# Designing a nanobody against a TfoX N-terminal domain

The target is the TfoX N-terminal domain-containing protein of Rubellimicrobium mesophilum.

Target sequence: MDLAMRDRDLEQRLRADLTTRDGITETTMFGSLAFLLRGNLLACASHEGLLARLGRGNEGWALALPGVTTPMSGTRSMKGWVRLPPGLAADPALRARVLDAATAFVASLPPK

Starting nanobody binder, numbered sequentially along the chain: EVQLVESGGGLVQAGGSLRLSCVASGINIRFSFMAWYRQPPGNERDWVATIIDDDIDYADSVKGRFTVSRDNAKNTLYLQMNSLEPEDTATYYCWDFMIDIWGQGTLVTVSS

Predicted complex (target, then binder):
């Protein structure tokens, strides 16, 4: 049952932060809610926290913060992405800074 | 129910090419976090490639020879394998690593 794997509080916080931005849409995935900017993946919310797409080479400042990690595909890192666990993602200032950086990167991509 | 079904494996001579398919059902592959892995006979599964949105990463051993692509209308992930070597002999798997679902695998045998 996937409902136990979603983080509805985080989803609501991301909606509040993002839905006033031009070009934002949502799609539901198993275990997560994903946000798109003009058709490109921007961020995901799940029980594991906030995954945000900062872009390759743009993630260093975030990864320097305690508790922020590179999400993994098995043993391989997801380059250009960062993960904020739920406790860090609850911090509105940190979440806003991360989402602003992600928005800036994804806005540079061709729309889909 | 989520399923991933690989196909396109077979016997090919060194230097040849194959295209593997991974047909998904129950998920939208456009927004999925996907990887190709391979398991050589008697060995552990090795990472081949990862695709997230349009961002693709390859293992050094396959860069320049293998290409990942998607056909969103067919809900299918592809692995185009060129310049095949006997060391590429393996069972190839597609994997949705966000929901941890594997396909059954398709066998590729590269003869010298």
């Amino acid at each position: 049952m996937d409902l136990a794997m979603r983080d509805r509080d985080l989803e609501q916080r991301l909606r509040a932060d993002l839905t006033t931005r031009d070009g934002i849409t949502e799609t539901t995935m198993f275990g997560s809610l994903a946000f798109l900017l003009r058709g490109n993946l921007l961020a995901c919310a799940s029980h594991e926290g906030l995954l945000a797409r900062l872009g390759r080479g743009n993630e260093g400042w975030a990864l320097a913060l305690p508790g922020v990690t590179t999400p993994m595909s098995g043993t391989r890192s997801m380059k250009g992405w960062v993960r904020l666990p739920p406790g860090l993602a609850a911090d509105p200032a940190l979440r806003a800074r991360v989402l602003d950086a992600a928005t800036a990167f994804v806005a540079s991509l061709p729309p889909k | 129910e989520v399923q991933l079904v690989e196909s396109g494996g077979g016997l090919v001579q060194a230097g040849g090419s194959l295209r593997l398919s991974c047909v998904a059902s129950g998920i939208n592959i456009r927004f999925s976090f996907m990887a190709w892995y391979r398991q050589p006979p008697g060995n552990e599964r090795d990472w081949v490639a990862t695709i997230i949105d349009d961002d693709i990463d390859y293992a050094d051993s396959v860069k320049g020879r293998f290409t990942v692509s998607r056909d969103n209308a067919k809900n299918t992930l592809y692995l185009q394998m060129n310049s095949l070597e006997p060391e590429d002999t393996a069972t190839y798997y597609c994997w949705d690593f966000m929901i941890d679902i594997w396909g059954q695998g398709t066998l590729v045998t590269v003869s010298s």

Nothing here was measured: all structures and all effects on binding are computed predictions.

## Contacts across the three CDRs

Round 1 tests p.Asp53Ser/p.Asp55Thr in CDR2. Binder Asp53 forms salt bridges with target Arg53 and Lys112, rests against Leu41 and hydrogen-bonds to its backbone. Binder Asp55 pairs with target Arg56. In the model, the mutations render the binder far less sticky toward the target. No reliable binding geometry emerges, probably because short, neutral side chains cannot replace carboxylates facing a basic surface.

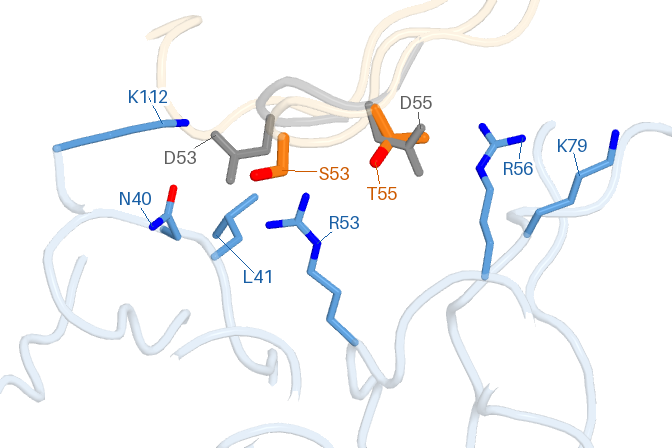
The p.Asp53Ser/p.Asp55Thr variant is laid onto the earlier pose near target Leu41, Arg53, Arg56 and Lys112, with old side chains gray, new ones orange and target residues blue. The close-ups each come from a single predicted structure, whose polar contacts are dashed; the text goes by what most predictions agree on, which may be fewer bonds.

Round 2 introduces p.Phe31His/p.Phe97Leu. Binder Phe31 in CDR1 lies against target Thr27 and Leu36, and binder Phe97 in CDR3 against target Ser73 and Met78. The pair is predicted to be strongly unfavorable for binding. The model cannot place the variant convincingly. Polar histidine may suit the Leu36 surface poorly, or leucine may lack reach, but the two effects cannot be separated.

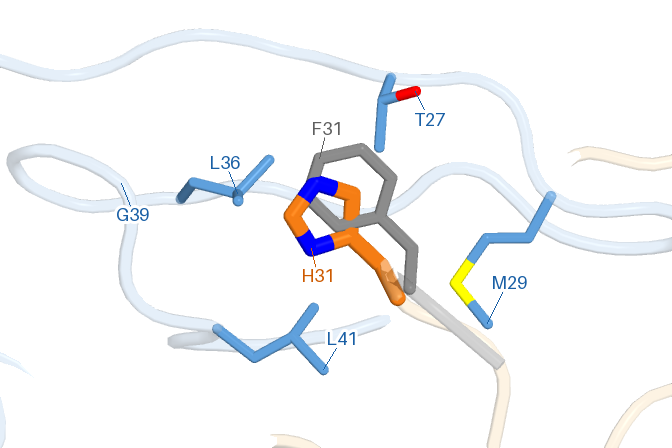
The p.Phe31His mutation is shown with target Thr27, Met29 and Leu36.

Round 3 makes p.Ile56Thr/p.Ile99Ala. Binder Ile56 in CDR2 only grazes target Arg56, while binder Ile99 in CDR3 contacts target Phe30. Predicted binding under these mutations is improved, and the variant becomes the running best. Binder Thr56 makes a backbone hydrogen bond with target Arg56, and Ala99 still reaches target Phe30. Elsewhere, binder Phe31 gains target Met29, binder Phe33 gains target Leu51, binder Phe97 trades target Ser73 for Met72, and binder Met98 leaves target Leu51. Smaller side chains may let the loops settle better, though neither mutation can be credited alone.

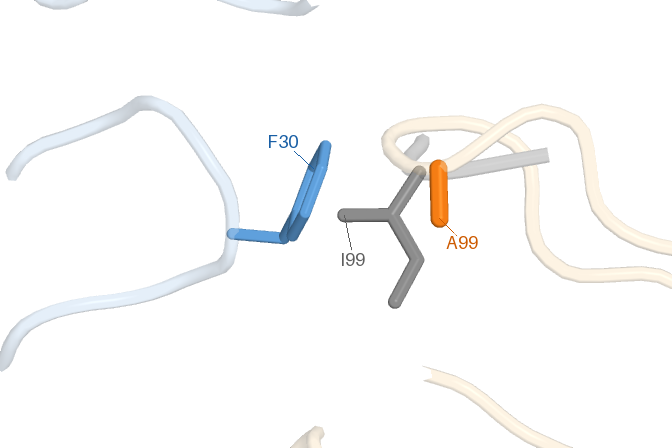
The p.Ile99Ala mutation is shown beside target Phe30.

Round 4 applies p.Asp55Glu/p.Asp57Gly to CDR2. Both binder aspartates form salt bridges with target Arg56; Asp57 also leans on that side chain and pairs with target Arg76. In this variant, modelled recognition of the target is much poorer, with no dependable pose. Glycine removes a charge and loosens the backbone, while glutamate pushes the other charge outward. Either could upset the pairing.

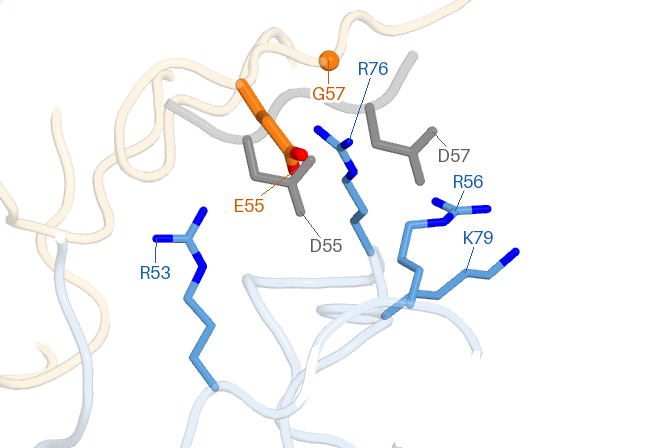
The p.Asp55Glu/p.Asp57Gly mutations are shown among target Arg53, Arg56, Arg76 and Lys79.

Round 5 tries p.Asp57Glu/p.Met98Ala. Binder Asp57 engages target Arg56 and Arg76, and binder Met98 in CDR3 now lies against target Met29. Per the model, binding moves sharply downward from the running best. The complex has no trustworthy arrangement even though charge is conserved. The longer acid may fit badly, or alanine may give up useful hydrophobic contact.

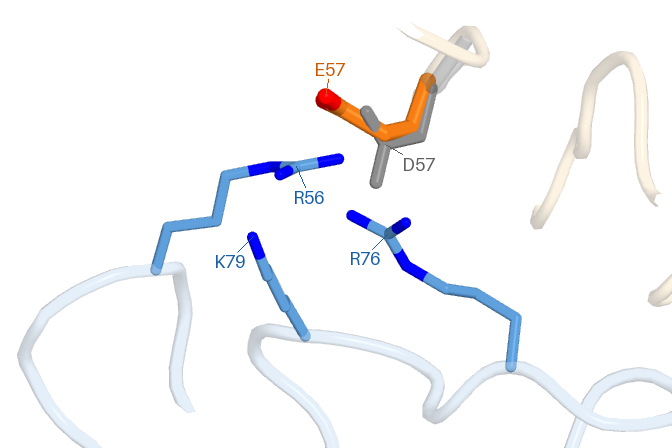
The p.Asp57Glu mutation, laid onto the earlier pose, is shown with target Arg56, Arg76 and Lys79.

## The patch around target Met78 and Trp81

Round 6 makes one mutation, p.Ile52Leu. Binder Ile52 in CDR2 sits against target Met78 and Trp81. The computed verdict is greatly reduced binding, and the model finds no convincing pose. Leucine matches isoleucine in size and greasiness but branches one carbon farther from the backbone, so this site appears sensitive to shape.

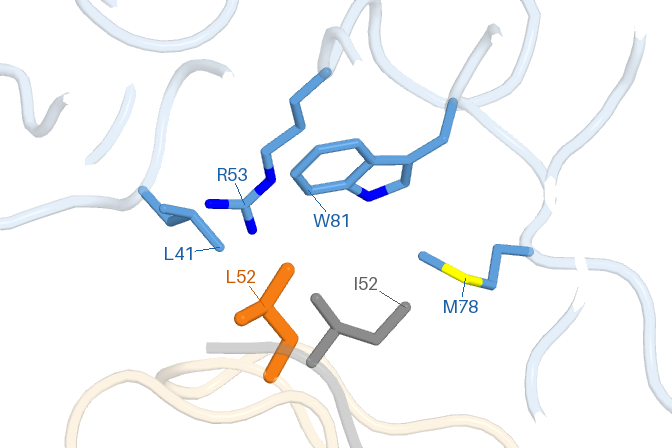
The p.Ile52Leu mutation is shown beside target Met78 and Trp81.

Round 7 tests p.Phe33Trp in CDR1. Binder Phe33 nestles among target Met29, Leu41, Cys44, Leu51, Met78 and Trp81. The mutation is predicted to render the binder much less sticky. Trp33 keeps target Leu41, Leu51, Met78 and Trp81 but loses Met29 and Cys44. The indole is probably too large to sit where the phenyl ring does.

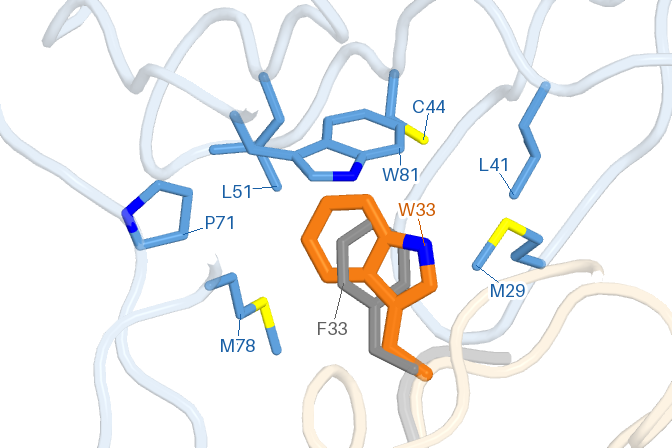
The p.Phe33Trp mutation is shown among target Met29, Leu41, Cys44, Leu51, Met78 and Trp81.

Round 8 combines p.Phe33Val/p.Ile52Val. Binder Phe33 occupies the hydrophobic pocket just described and shares target Met78 and Trp81 with binder Ile52. The combination is highly unfavorable for predicted binding. No credible complex results. Shrinking both side chains plausibly leaves the patch underfilled, although the share of each is unknown.

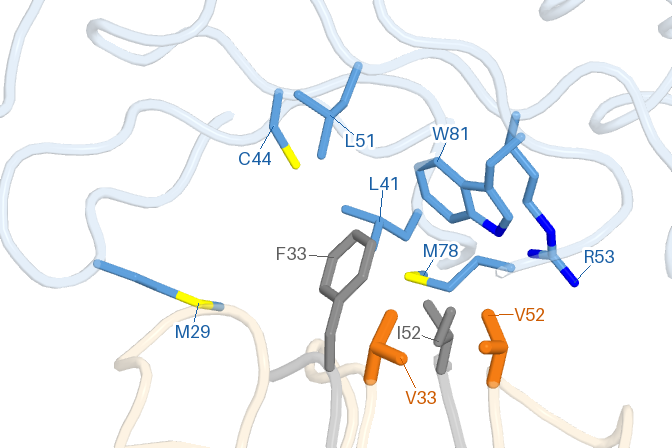
The p.Phe33Val/p.Ile52Val mutations are shown with target Met29, Leu41, Met78 and Trp81.

## CDR1 and the neighboring CDR2 aspartates

Round 9 introduces p.Arg30Thr/p.Asp53Tyr. Binder Arg30 in CDR1 only brushes target Gly39 and Lys112, whereas binder Asp53 holds the target's Leu41 backbone, Arg53 and Lys112. Predicted binding under these mutations is severely impaired, and the binder's placement becomes uncertain. Replacing the well-connected aspartate with a bulky, neutral ring is the likelier cause, in keeping with round 1, but neither round isolates it.

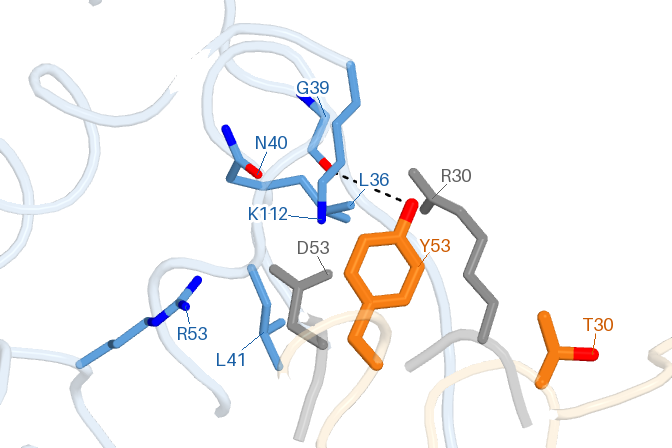
The p.Arg30Thr/p.Asp53Tyr mutations are shown near target Gly39, Leu41, Arg53 and Lys112.

Round 10 makes p.Arg30His/p.Phe31Leu. Binder Arg30 lies at the fringe of target Gly39 and Lys112, and binder Phe31 covers target Thr27, Met29 and Leu36. In this variant, computed recognition of the target is poorer. His30 makes no lasting contact, and Leu31 keeps target Thr27 and Leu36 but loses Met29. Binder Phe33 also slips off target Leu51, suggesting that one or both mutations disturb how CDR1 sits.

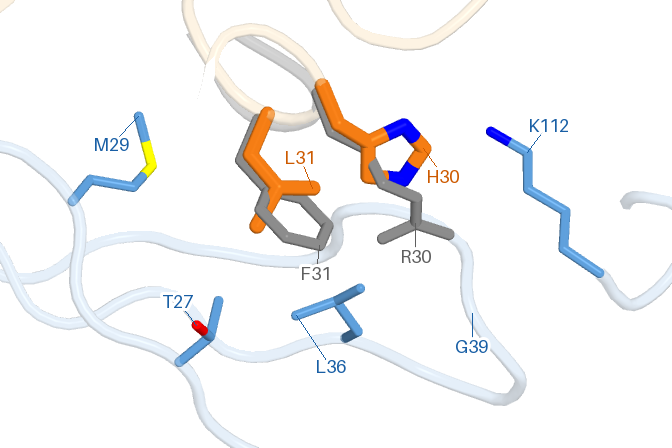
The p.Arg30His/p.Phe31Leu mutations are shown with target Thr27, Met29, Leu36, Gly39 and Lys112.

Round 11 tests p.Ser32Thr. Binder Ser32 in CDR1 makes only glancing contact with target Met29. Per the model, binding moves far downward relative to the running best. Thr32 touches Met29 just as lightly, but binder Phe33 loses target Met29 and Cys44, and binder Asp53 no longer rests against target Leu41. The added methyl group seems to act indirectly, displacing residues that carry the interface.

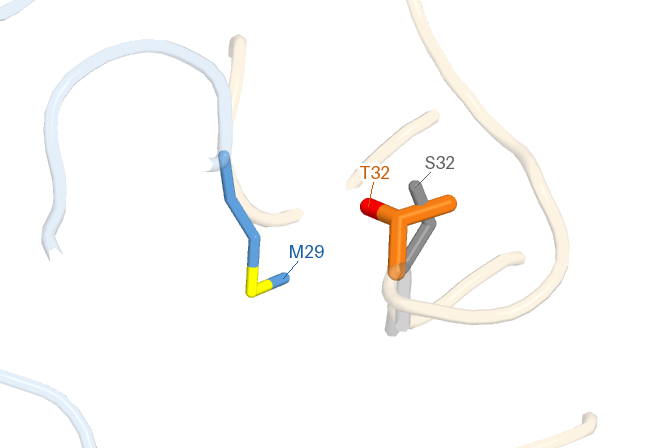
The p.Ser32Thr mutation is shown beside target Met29.

Round 12 applies p.Asp54Ile/p.Asp55Asn to CDR2. Binder Asp54 forms a salt bridge with target Lys112, and binder Asp55 with target Arg56. The model's verdict is heavily reduced binding, without a well-defined pose. Asparagine keeps the shape of aspartate but not its charge, and isoleucine keeps neither. The combined loss of two ion pairs is a likely explanation.

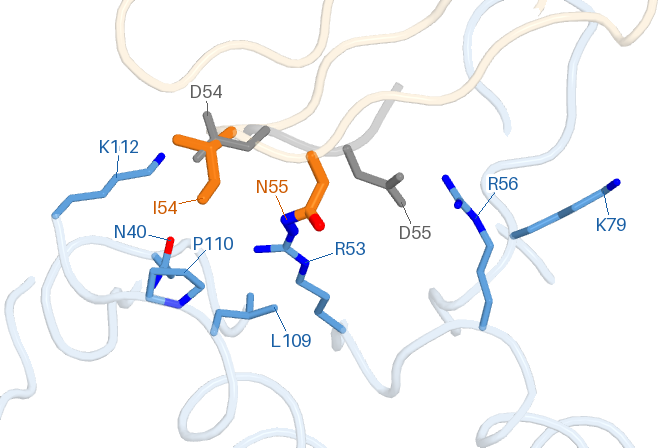
The p.Asp54Ile/p.Asp55Asn mutations are shown near target Arg53, Arg56, Lys79 and Lys112.

Round 13 tries p.Phe31Ile. Binder Phe31 spans target Thr27, Met29 and Leu36. In the prediction, the mutation renders the binder stickier toward the target, and it joins the running best. Ile31 retains only target Met29, so the contacts do not explain the gain. A side chain branched near the backbone may suit this loop, but the leucine and histidine variants carried second mutations and offer no clean comparison.

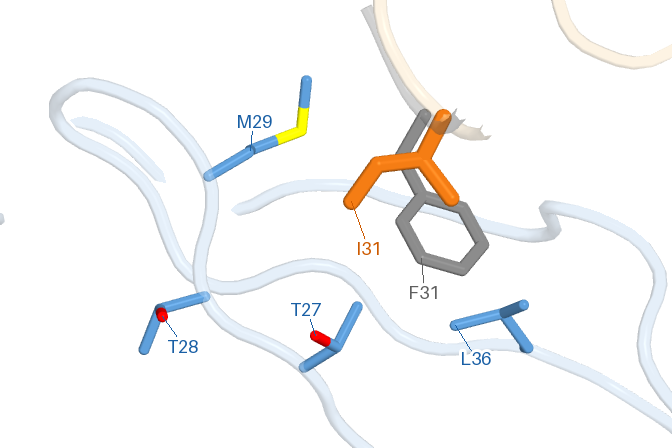
The p.Phe31Ile mutation is shown with target Thr27, Thr28, Met29 and Leu36.

Round 14 places p.Phe33Trp on the binder that now carries Ile31. Binder Phe33 still contacts target Met29, Leu41, Cys44, Leu51, Met78 and Trp81. The mutation is predicted to be very unfavorable for binding. Trp33 keeps only target Leu51 and Met78 and picks up Pro71. Binder Ile31 gains target Leu36 and binder Thr50 gains target Met78, which binder Phe97 loses. As in round 7, the larger ring appears not to fit the pocket.

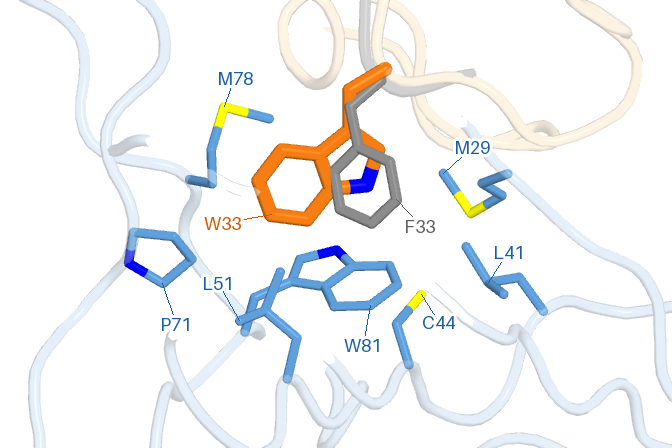
The p.Phe33Trp mutation is shown among target Met29, Leu41, Leu51, Pro71, Met78 and Trp81.

## CDR3 and the loop around target Ser73

Round 15 introduces p.Phe97Arg. Binder Phe97 at this stage rests on target Pro71 and Met78. Modelled binding under this mutation is improved, and the variant takes over as the running best. Arg97 forms a salt bridge with target Glu48, hydrogen-bonds to the Met72 backbone and lies along Ser73 and Met78. Binder Met98 gains target Phe30, while binder Asp57 loses its salt bridge with target Arg56. Arginine probably succeeds because its long stem preserves packing while its charged tip reaches polar partners that phenylalanine cannot use.

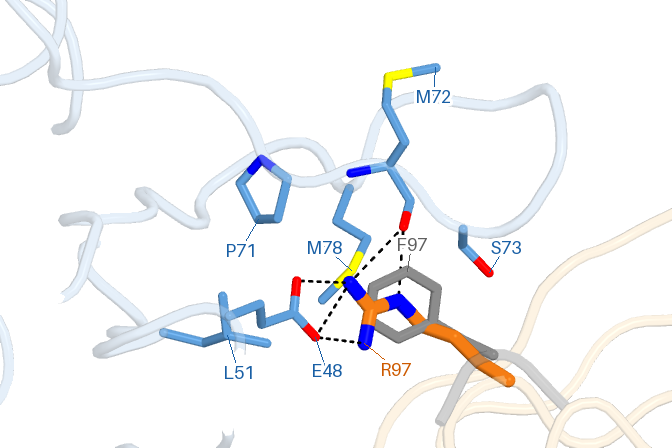
The p.Phe97Arg mutation is shown with target Glu48, Pro71, Met72, Ser73 and Met78.

Round 16 tests p.Trp95Thr/p.Arg97Ser in CDR3. Binder Trp95 covers target Ser73 and Gly74, and binder Arg97 engages target Glu48, Met72, Ser73 and Met78. In this variant, predicted recognition of the target is far poorer. Thr95 has no persistent contact, and Ser97 reaches only target Ser73, to which it hydrogen-bonds. Binder Asp57 regains its salt bridge with target Arg56, but binder Met98 loses target Phe30. Two short side chains probably leave too much of the target loop uncovered.

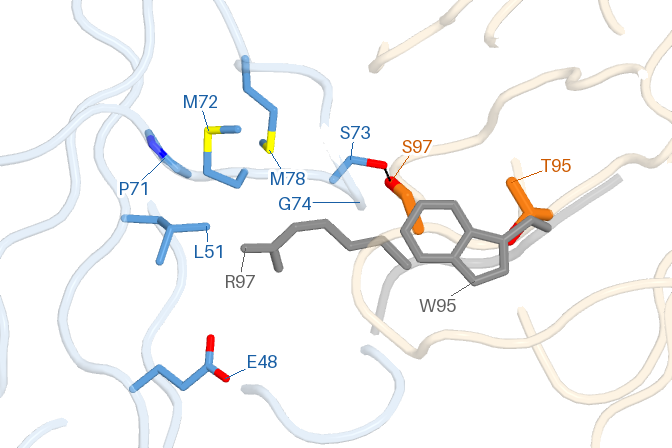
The p.Trp95Thr/p.Arg97Ser mutations are shown with target Glu48, Met72, Ser73, Gly74 and Met78.

## The complete interface

The best design overall comes from round 15 and carries p.Phe31Ile/p.Ile56Thr/p.Phe97Arg/p.Ile99Ala. It is predicted to bind far better than the starting nanobody, with a confidently modelled interface.

Final sequence: EVQLVESGGGLVQAGGSLRLSCVASGINIRISFMAWYRQPPGNERDWVATIIDDDTDYADSVKGRFTVSRDNAKNTLYLQMNSLEPEDTATYYCWDRMADIWGQGTLVTVSS

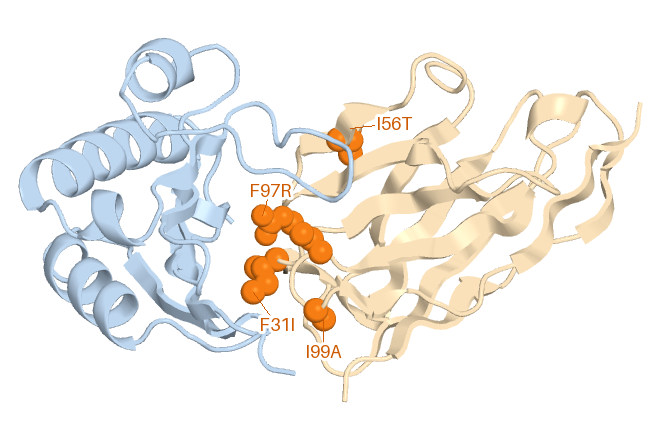
The final complex shows the target in pale blue and the binder in pale orange, with side chains that differ from the start as orange spheres.

The predictions favor a closely fitted hydrophobic center. Binder position 33 wants phenylalanine against target Met29, Leu41, Met78 and Trp81, and position 52 wants isoleucine against the last two. Binder position 32 is better as serine, and position 31 does better with isoleucine than phenylalanine, lying on target Thr27 and Met29 in the final model.

Beside this center, the predictions favor an acidic CDR2. Binder Asp53 pairs with target Arg53 and Lys112, Asp54 with target Lys112, Asp55 with target Arg56, and Asp57, whose partner varies between models, with target Lys79. These aspartates were changed only in double mutations, so the evidence supports the cluster more firmly than any one member. The neighboring binder Thr56 is supported only together with Ala99.

In CDR3, the predictions favor a long, positive side chain at binder position 97 to reach target Glu48 and the Met72 backbone. The favored design also keeps binder Trp95 over target Ser73 and Gly74, with binder Met98 and Ala99 against target Phe30.

The changes to avoid, according to the model, are enlarging binder position 32 or 33, reshaping or shrinking the hydrophobic center, stripping charge from CDR2, and shortening positions 95 and 97 together. Even conservative substitutions such as isoleucine to leucine or serine to threonine can carry a large predicted cost on this surface.